# A nanobody interface with a DUF433 domain-containing protein

The target was a DUF433 domain-containing protein from the Bacteroidota/Chlorobiota group.

Target sequence: METSTEYKYIVKRADNKEPIIQGSRISVRDIIEQWKLGMSPEEIPNAFPHITLAQIFEALSYYQDNKDEIESFIEKNRVPERLIGTSLS

Starting nanobody, numbered sequentially along the chain: EVQLVESGGGLVQPGGSLRLSCVGSGRTSSIYSTGWYRQAPGQEPEFLARIVRDGSIKYADSVKGRFTISRDLAKSTVYLQMDYLKPEDTAVYYCNAITDEPNPSAWGQGTQVTVSS

A model of the two together, with the target as the first chain:
């Protein structure tokens, strides 16, 4: 019986199913983007309101097990940079 | 939502200086922290500096001592002063805001900095 081993801090956002930190608007994607851009796990909480180091480590663990999902969200949410000269289609 | 526009890029000789500006508009009171990043062609993006609402600042080791982040809260503007520029500083420079909005990450369009030797 293993149903009690799911992630403690991470839930799926109701509208688009993006993994987020429970009780915040901060997604696993947001955390991973900063980590990939060179911020250490100890530094990342300072960039975001009300995010703990424990939540950062769980987001990193989630990413390692769910890379395709998180990478998909990273690509989808670069849309503002890709909207130069295009419509919403 | 928050929109960011970078400016101040251009062509500069090695050893020169530039000051980049990141002007925020919209719900700028929602901004918790603002940072600077850069990406050169064929390179991975690189964190440079970040200033948090409480005034705390972090620099990447690669630019510490040469780059200075600052802000003017009345103008909703964050600056990156870049001194002693080198050809390897050539890149597109981006600012990023982390906000308390539903999509908390806002990016500007980028401004080109070219340091020619």
């Amino acid at each position: 019986m293993e149903t009690s081993t799911e992630y403690k801090y991470i839930v799926k956002r109701a509208d688009n199913k993006e993994p987020i930190i429970q009780g915040s608007r901060i997604s696993v994607r947001d955390i991973i983007e900063q980590w990939k851009l060179g911020m250490s796990p100890e530094e990342i909480p300072n960039a975001f309101p009300h995010i703990t180091l424990a939540q950062i480590f769980e987001a990193l663990s989630y990413y390692q097990d769910n890379k395709d999902e998180i990478e998909s969200f990273i690509e989808k949410n670069r849309v503002p940079e890709r909207l130069i000269g295009t419509s919403l289609s | 939502e928050v929109q960011l526009v970078e400016s101040g890029g251009g062509l500069v000789q090695p050893g020169g200086s530039l000051r980049l500006s990141c002007v925020g508009s919209g719900r700028t009171s929602s901004i918790y922290s603002t940072g600077w990043y850069r990406q050169a062609p064929g390179q991975e993006p690189e964190f440079l500096a970040r200033i948090v609402r409480d005034g705390s600042i972090k620099y990447a080791d690669s630019v510490k001592g040469r780059f200075t982040i600052s802000r003017d809260l009345a103008k909703s503007t964050v600056y990156l002063q870049m001194d002693y520029l080198k050809p390897e500083d050539t890149a597109v420079y981006y600012c990023n805001a982390i906000t308390d909005e539903p999509n908390p990450s806002a990016w500007g369009q980028g401004t080109q900095v070219t340091v020619s030797s």

Every structure and binding outcome described here was computed, and none was measured.

## CDR1, CDR3 and the target surface around Phe48

The first design combined p.Asn96Tyr and p.Ile98Val in CDR3, and the prediction read as a large loss of affinity. Asn96 had only grazed the target's Gln34, while Ile98 had rested against the target's Phe48. The variant could not be placed reliably on the target. Valine may have left a hydrophobic gap, or tyrosine may have crowded the interface. The starting sequence remained the baseline.

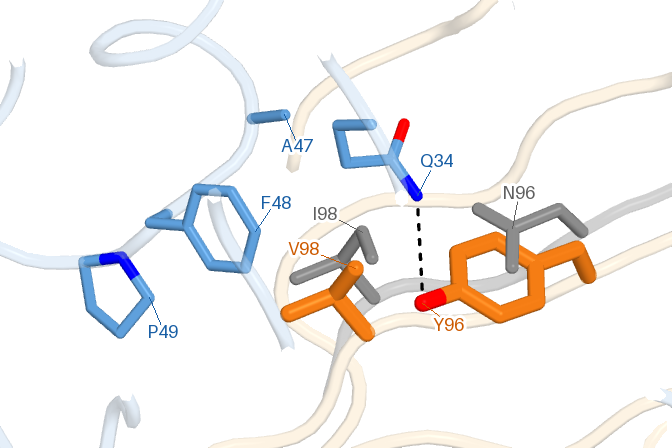
The swaps p.Ile98Val and p.Asn96Tyr, with old side chains in gray, new ones in orange, and target residues Gln34, Ala47, Phe48 and Pro49 in blue. Throughout, dashed lines are the polar contacts of just the one model drawn; the text counts only contacts that most of the models share.

Once p.Tyr32Trp in CDR1 and p.Asp100Glu in CDR3 were in the sequence, predicted affinity was higher. Tryptophan kept the tyrosine's contacts with the target's Ala47, Phe48 and Pro49, and added hydrogen bonds to the target backbone at Asn46 and Phe48. Asp100 had merely brushed the target's Arg25, whereas the longer glutamate reached Pro49. A broader ring and a longer reach plausibly both suited this largely nonpolar patch, although their contributions were not separated. This design became the baseline.

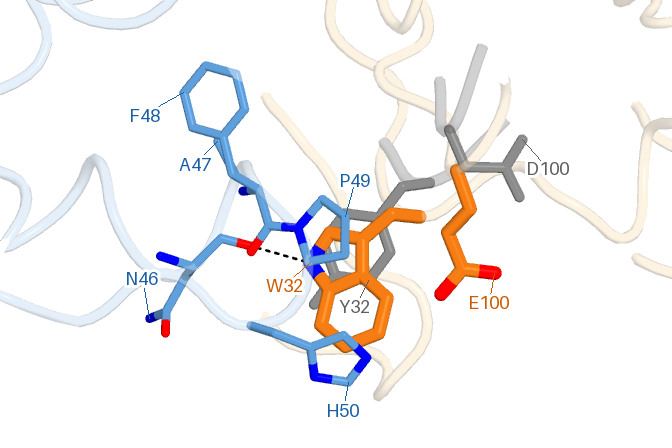
The swaps p.Tyr32Trp and p.Asp100Glu beside target residues Asn46 to His50.

## CDR2 and CDR3 near target residues Ala47 and Arg25

Modelled binding after p.Arg50Gly in CDR2 and p.Glu101Asp in CDR3 was much weaker than the baseline's. Arg50 had lain against the target's Ala47, and Glu101 had lightly touched its Arg25. No dependable complex emerged. Glycine removed a whole side chain and loosened the backbone, which seemed a greater disturbance than shortening an acid.

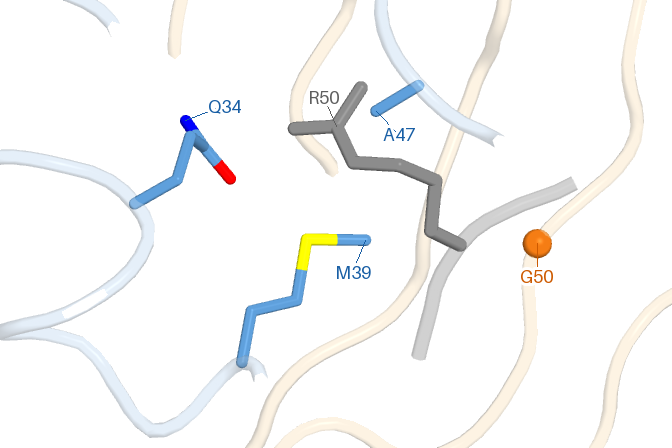
The swap p.Arg50Gly near target residues Gln34, Met39 and Ala47.

Against the baseline, p.Val52Leu in CDR2 with p.Pro104Ala in CDR3 was predicted to bind far more weakly. Leucine preserved the valine's contact with the target's Asn46, but alanine only skimmed the target's Ile26 and Asp30, where proline had fitted closely. Binder Ser33 also lost its packing against Ala47. A new salt bridge from binder Lys58 to the target's Glu43 evidently did not compensate.

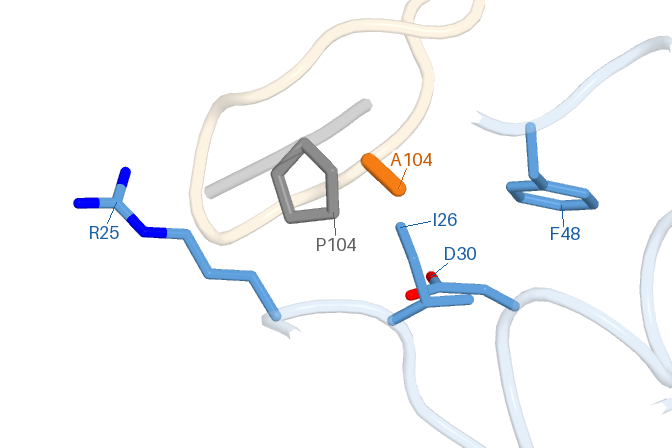
The swap p.Pro104Ala with target residues Arg25, Ile26, Asp30 and Phe48.

The design carrying p.Ser33Val, p.Arg50Ile and p.Pro102Arg appeared, in the model, to have much lower affinity than the baseline. Ser33, in CDR1, had hydrogen-bonded to the backbone of the target's Ala47, which Arg50 also touched, and Pro102, in CDR3, had leaned on the target's Arg25. The new binding mode was uncertain. Valine has no hydroxyl to offer, and an arginine beside Arg25 would bring like charges together, so several causes were possible.

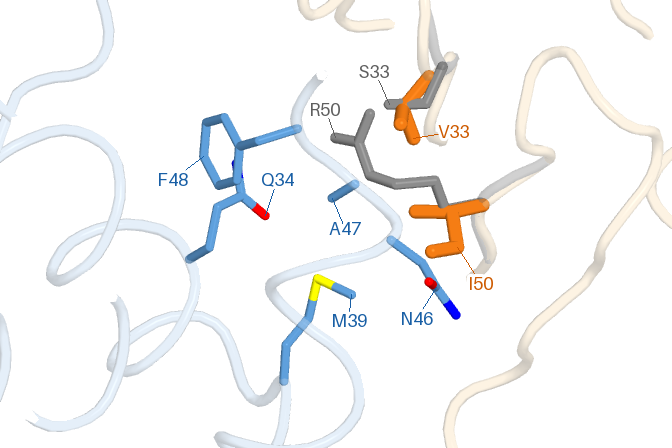
The swaps p.Arg50Ile and p.Ser33Val, laid onto the earlier design's pose, near target residues Gln34, Met39, Asn46, Ala47 and Phe48.

The computed effect of p.Arg50Leu with p.Ile98Ser was strongly unfavorable. Both swaps altered residues that had touched the target's Ala47–Phe48 segment, and no trustworthy arrangement of the chains was found. A small polar serine was probably a poor partner for a phenyl ring, while leucine lacked the length and charge of arginine.

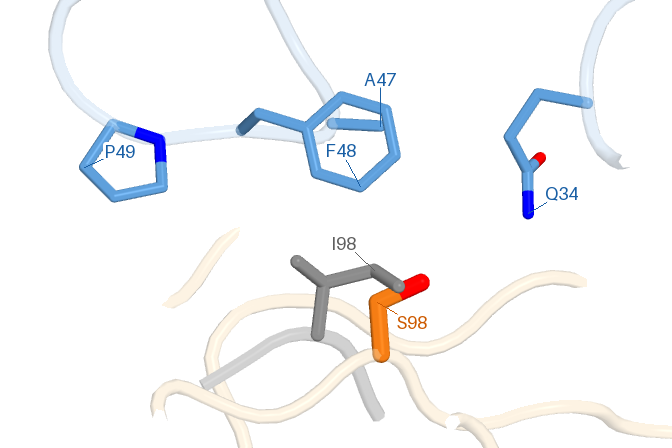
The swap p.Ile98Ser facing target residues Gln34, Ala47, Phe48 and Pro49.

For p.Ser33Gly, p.Glu101Asn and p.Pro102Lys together, the prediction pointed to a large drop in affinity, and the variant had no settled position on the target. Glycine gave up the hydroxyl that had faced the target's Ala47. The other swaps removed a negative charge and added a positive one beside the target's Arg25, a change likely to be repulsive.

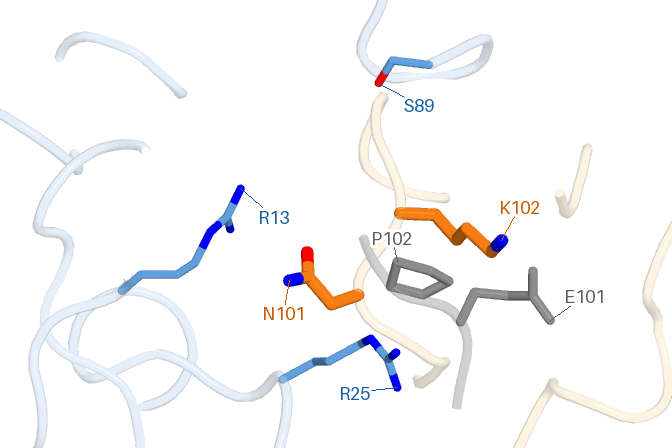
The swaps p.Pro102Lys and p.Glu101Asn, laid onto the earlier design's pose, with target residues Arg13, Arg25 and Ser89.

## CDR3 and its contacts with target Phe48, Ile26 and Asp30

With p.Ile98Glu and p.Pro102Met in place, expected affinity fell far below the baseline's. The original residues had met the target's Phe48 and Arg25, respectively, but the new contacts could not be established. Burying a carboxylate against a phenyl ring would be costly, and replacing proline with methionine may also have relaxed the loop.

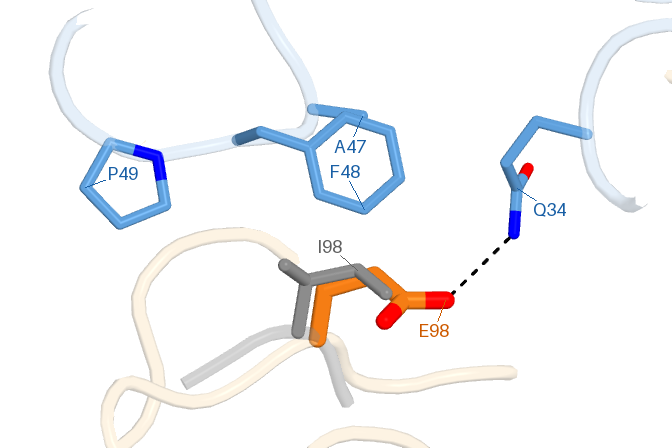
The swap p.Ile98Glu among target residues Gln34, Ala47, Phe48 and Pro49.

Predicted binding after p.Val52Leu and p.Ile98Leu was much weaker. Both swaps were conservative, yet the model no longer docked the nanobody with confidence. Leu52 had earlier kept its contact with the target's Asn46 in a complex that could still be modelled, so suspicion fell on Leu98. Its different branching may have fitted the target's Phe48 less well, suggesting that shape mattered as well as hydrophobicity.

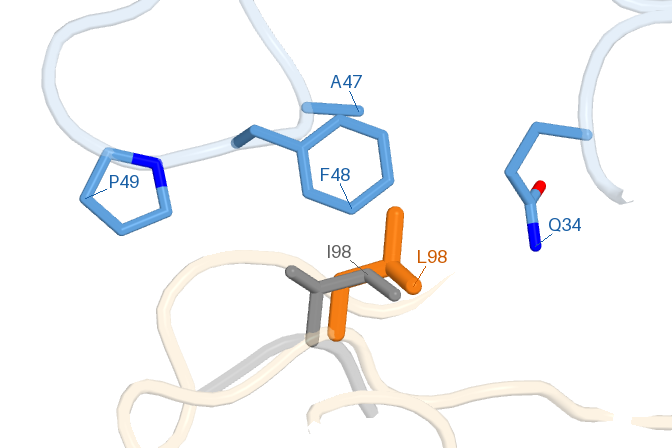
The swap p.Ile98Leu with target residues Gln34, Ala47, Phe48 and Pro49.

Compared with the baseline, p.Val52Asn plus p.Ile98Trp was computed to be far weaker, with no convincing bound geometry. Asparagine put a polar group where valine had met the target's Asn46. Tryptophan may simply have been too large for the space that isoleucine occupied beside the target's Phe48.

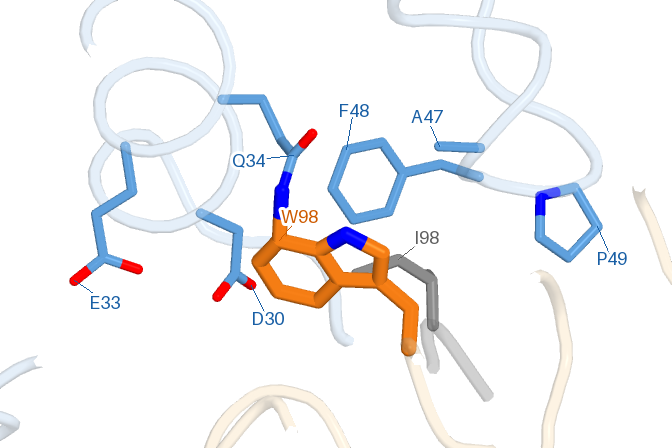
The swap p.Ile98Trp near target residues Asp30, Glu33, Gln34 and Phe48.

The variant with p.Arg50Trp and p.Pro104Gln seemed to have much lower predicted affinity than the baseline. Its placement was too uncertain to assign contacts. A wide, rigid indole replaced the flexible arginine against the target's Ala47, and a mobile polar chain replaced the compact proline against Ile26 and Asp30. Either could have spoiled the fit.

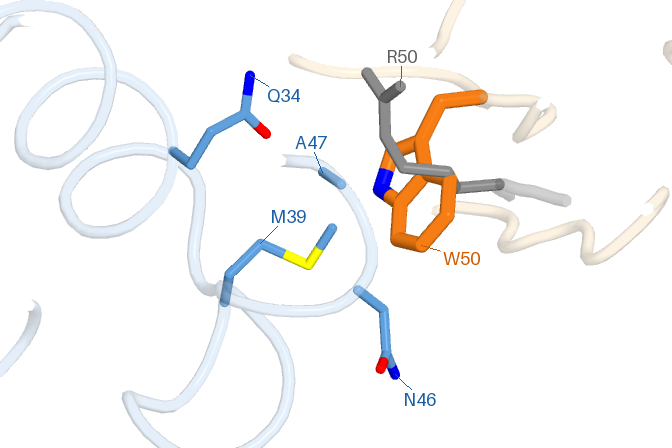
The swap p.Arg50Trp beside target residues Gln34, Met39, Asn46 and Ala47.

For p.Ser30Asp in CDR1 with p.Pro104Gly, the modelled effect on binding was highly unfavorable. Position 30 made no persistent target contact before or after. Glycine kept only a faint touch on the target's Ile26, and the nanobody shifted. Binder Trp32 lost its hydrogen bond to the Phe48 backbone, while framework residues Pro45 and Phe47 lost, respectively, packing and a backbone hydrogen bond with the target's Leu37. The proline ring therefore seemed to help position the whole binder.

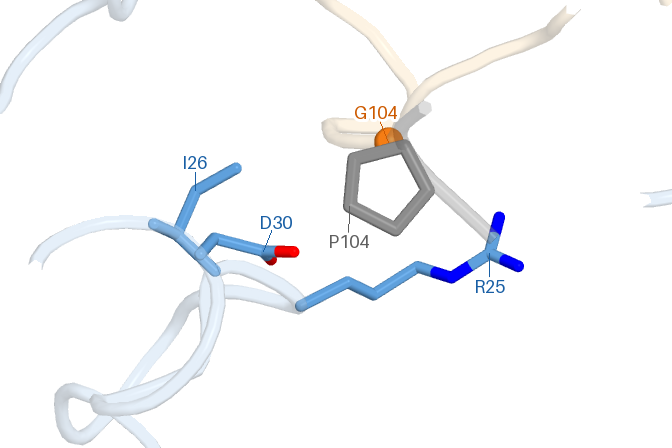
The swap p.Pro104Gly with target residues Arg25, Ile26 and Asp30.

The prediction for p.Ile98Met with p.Glu101Tyr indicated a large loss of affinity and gave no reliable complex. Methionine was nonpolar but lacked the branched shape that had met the target's Phe48, and tyrosine removed a negative charge near its Arg25. Since position 98 was always changed alongside another, a requirement for isoleucine remained an inference.

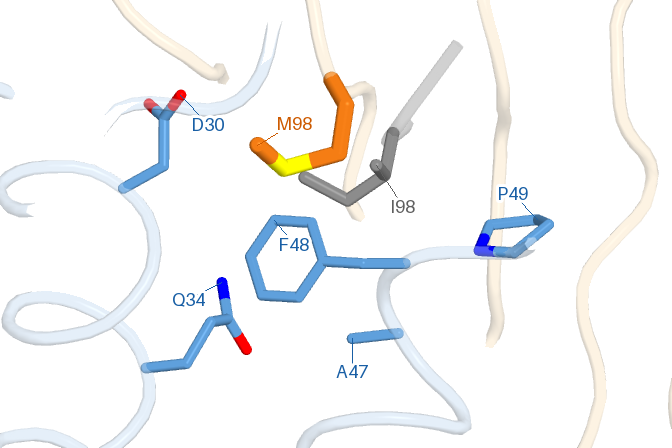
The swap p.Ile98Met near target residues Asp30, Gln34, Ala47, Phe48 and Pro49.

## The CDR loops and the target's charged and polar residues

Once p.Ser56Ile and p.Tyr59Asn in CDR2 and p.Pro102Trp were introduced, computed affinity rose. Neither CDR2 position touched the target consistently, before or after. Proline at 102 had contacted only the target's Arg25, whereas tryptophan spread across Arg13, Ile20 and Arg25. Aromatic rings can stack favorably against arginine, making this the likeliest source of the gain, although it was not tested alone. Binder Lys58 lost its packing against the target's Glu43. All three swaps entered the new baseline.

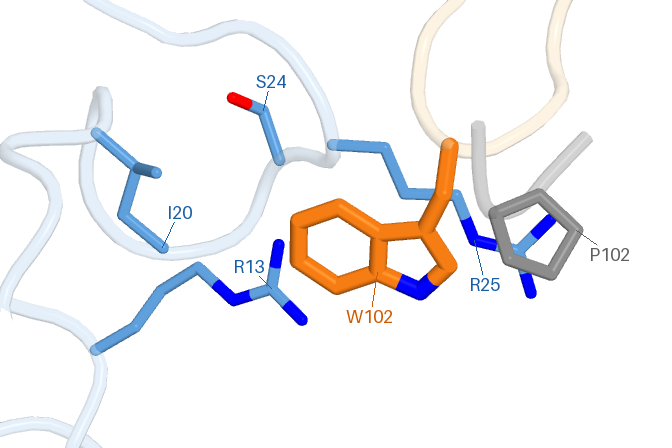
The swap p.Pro102Trp with target residues Arg13, Ile20, Ser24 and Arg25.

Expected binding after p.Glu100Asp and p.Ser105Thr, both in CDR3, was weaker. Aspartate retained a backbone hydrogen bond with the target's Arg25 but no longer reached Pro49. Threonine grazed the target's Asp30 as well as the Gln34 that serine had brushed, and binder Ile98 gained contacts with Gln34 and Ala47. The loss despite these additions was consistent with a benefit from glutamate's extra length. The baseline was kept.

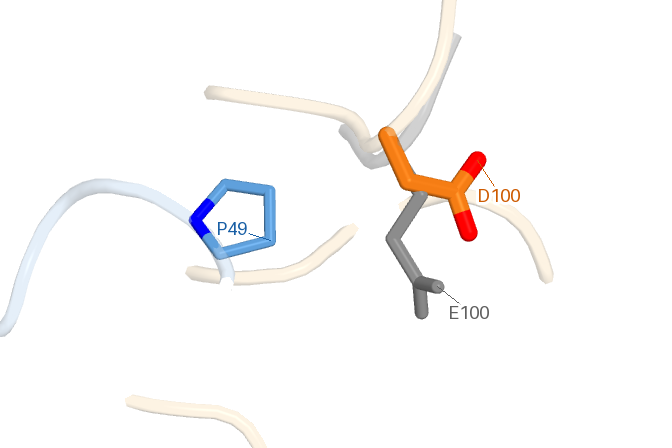
The swap p.Glu100Asp beside the target's Pro49.

Relative to the baseline, p.Ser33Thr with p.Pro104Val was predicted to be much weaker, and its docking was unresolved. Threonine kept a hydroxyl, but its added methyl may have crowded the target's Ala47. Valine offered nonpolar surface to the target's Ile26 without proline's backbone constraint. Similar chemistry was apparently insufficient at one or both sites.

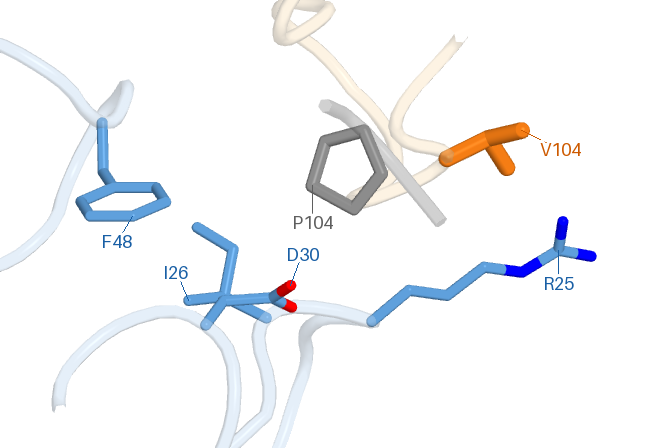
The swap p.Pro104Val near target residues Arg25, Ile26, Asp30 and Phe48.

The p.Arg50Ser and p.Ser105Gln variant appeared to have far lower modelled affinity than the baseline. Glutamine turned a slight contact into hydrogen bonds with the target's Asp30, Glu33 and Gln34, and binder Ile98 again gained Gln34 and Ala47. However, Ser50 lost the arginine's contact with Ala47, and binder Trp32 no longer rested on the target's His50. Losing Arg50 may have outweighed the new hydrogen bonds, which can add little when they merely replace bonds to water.

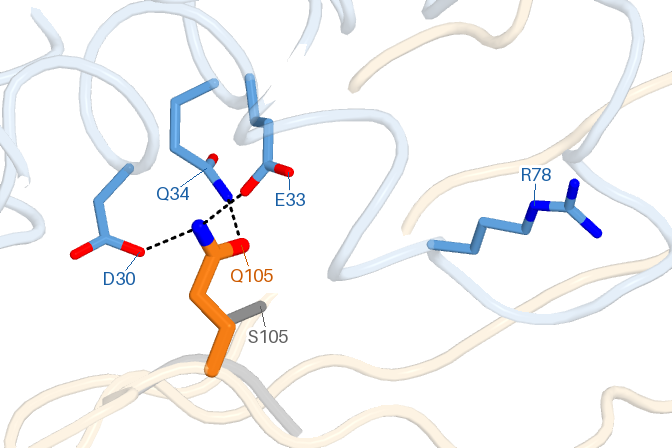
The swap p.Ser105Gln with target residues Asp30, Glu33, Gln34 and Arg78.

The predicted effect of p.Ser33Met, p.Lys58Ser in CDR2 and p.Ala106Glu in CDR3 was strongly unfavorable, and no credible bound structure resulted. Lys58 had only brushed the target's Asn46, and Ala106 had made no lasting contact. The most evident problem was therefore methionine, which was bulkier than Ser33 and could not reproduce its hydrogen bond to the target's Ala47 backbone.

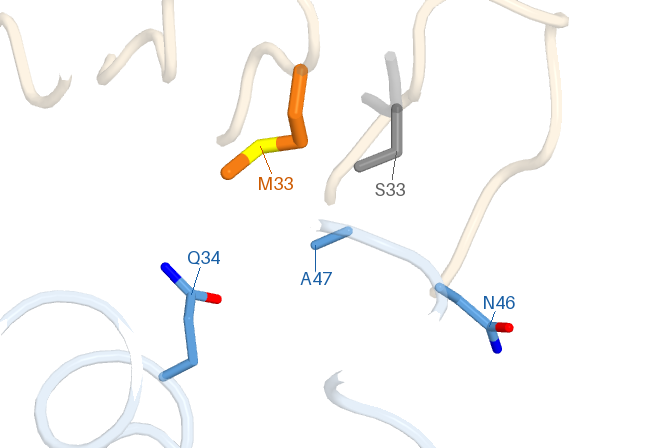
The swap p.Ser33Met near target residues Gln34, Asn46 and Ala47.

For p.Lys58Gln with p.Trp102Tyr, the prediction suggested a gain in affinity. Where lysine had grazed the target's Asn46, glutamine lay against Glu43 and hydrogen-bonded to its backbone. Binder Phe47 also came to touch Glu43. Tyrosine kept the contacts with the target's Arg13 and Arg25 but gave up Ile20, and binder Glu100 lost its backbone hydrogen bond with Arg25. The added hold on Glu43 probably offset these losses, though the swaps were not separated. Both were retained.

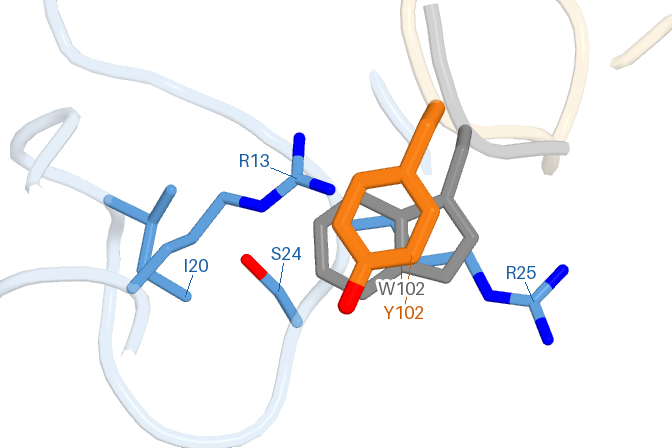
The swap p.Trp102Tyr with target residues Arg13, Ile20, Ser24 and Arg25.

## The complex as a whole

This last design was the best overall, with a confidently modelled interface and far stronger predicted binding than the starting nanobody. It carried p.Tyr32Trp, p.Ser56Ile, p.Lys58Gln, p.Tyr59Asn, p.Asp100Glu and p.Pro102Tyr.

Final sequence: EVQLVESGGGLVQPGGSLRLSCVGSGRTSSIWSTGWYRQAPGQEPEFLARIVRDGIIQNADSVKGRFTISRDLAKSTVYLQMDYLKPEDTAVYYCNAITEEYNPSAWGQGTQVTVSS

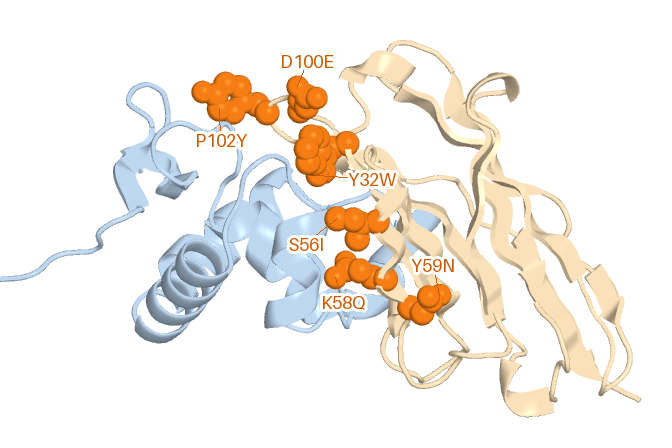
The whole final complex, with the target in pale blue, the binder in pale orange and the side chains that differ from the start as orange spheres.

## What the predictions favored

Along the target's Asn46–His50 segment, the predictions favored a large aromatic hydrogen-bond donor at binder position 32, a small serine at 33, and a glutamate at 100 long enough to reach Pro49. Arg50 against Ala47, Val52 against Asn46 and Ile98 against Phe48 were best left intact, as was Pro104 against the target's Ile26 and Asp30. Every design that altered Ser33, Arg50, Val52, Ile98 or Pro104 fared much worse, although always with accompanying swaps.

Near the target's Arg13 and Arg25, the predictions favored an aromatic ring at binder position 102 and glutamate at 101, which formed a salt bridge with Arg25 in the final model. Gln58 suited the target's Glu43, and binder Asn103 hydrogen-bonded to Arg29. The unchanged framework completed the interface: Tyr37 hydrogen-bonded to the target's Gln34, and Tyr37, Pro45, Phe47 and Trp107 surrounded its Leu37. Tyr94, Trp107 and Gln109 between them covered the target's Val79, Leu83 and Ile84.

The predictions argued against adding positive charge beside the target's Arg25, placing polar or differently shaped side chains against its Phe48, and trading an established close fit for extra polar contacts.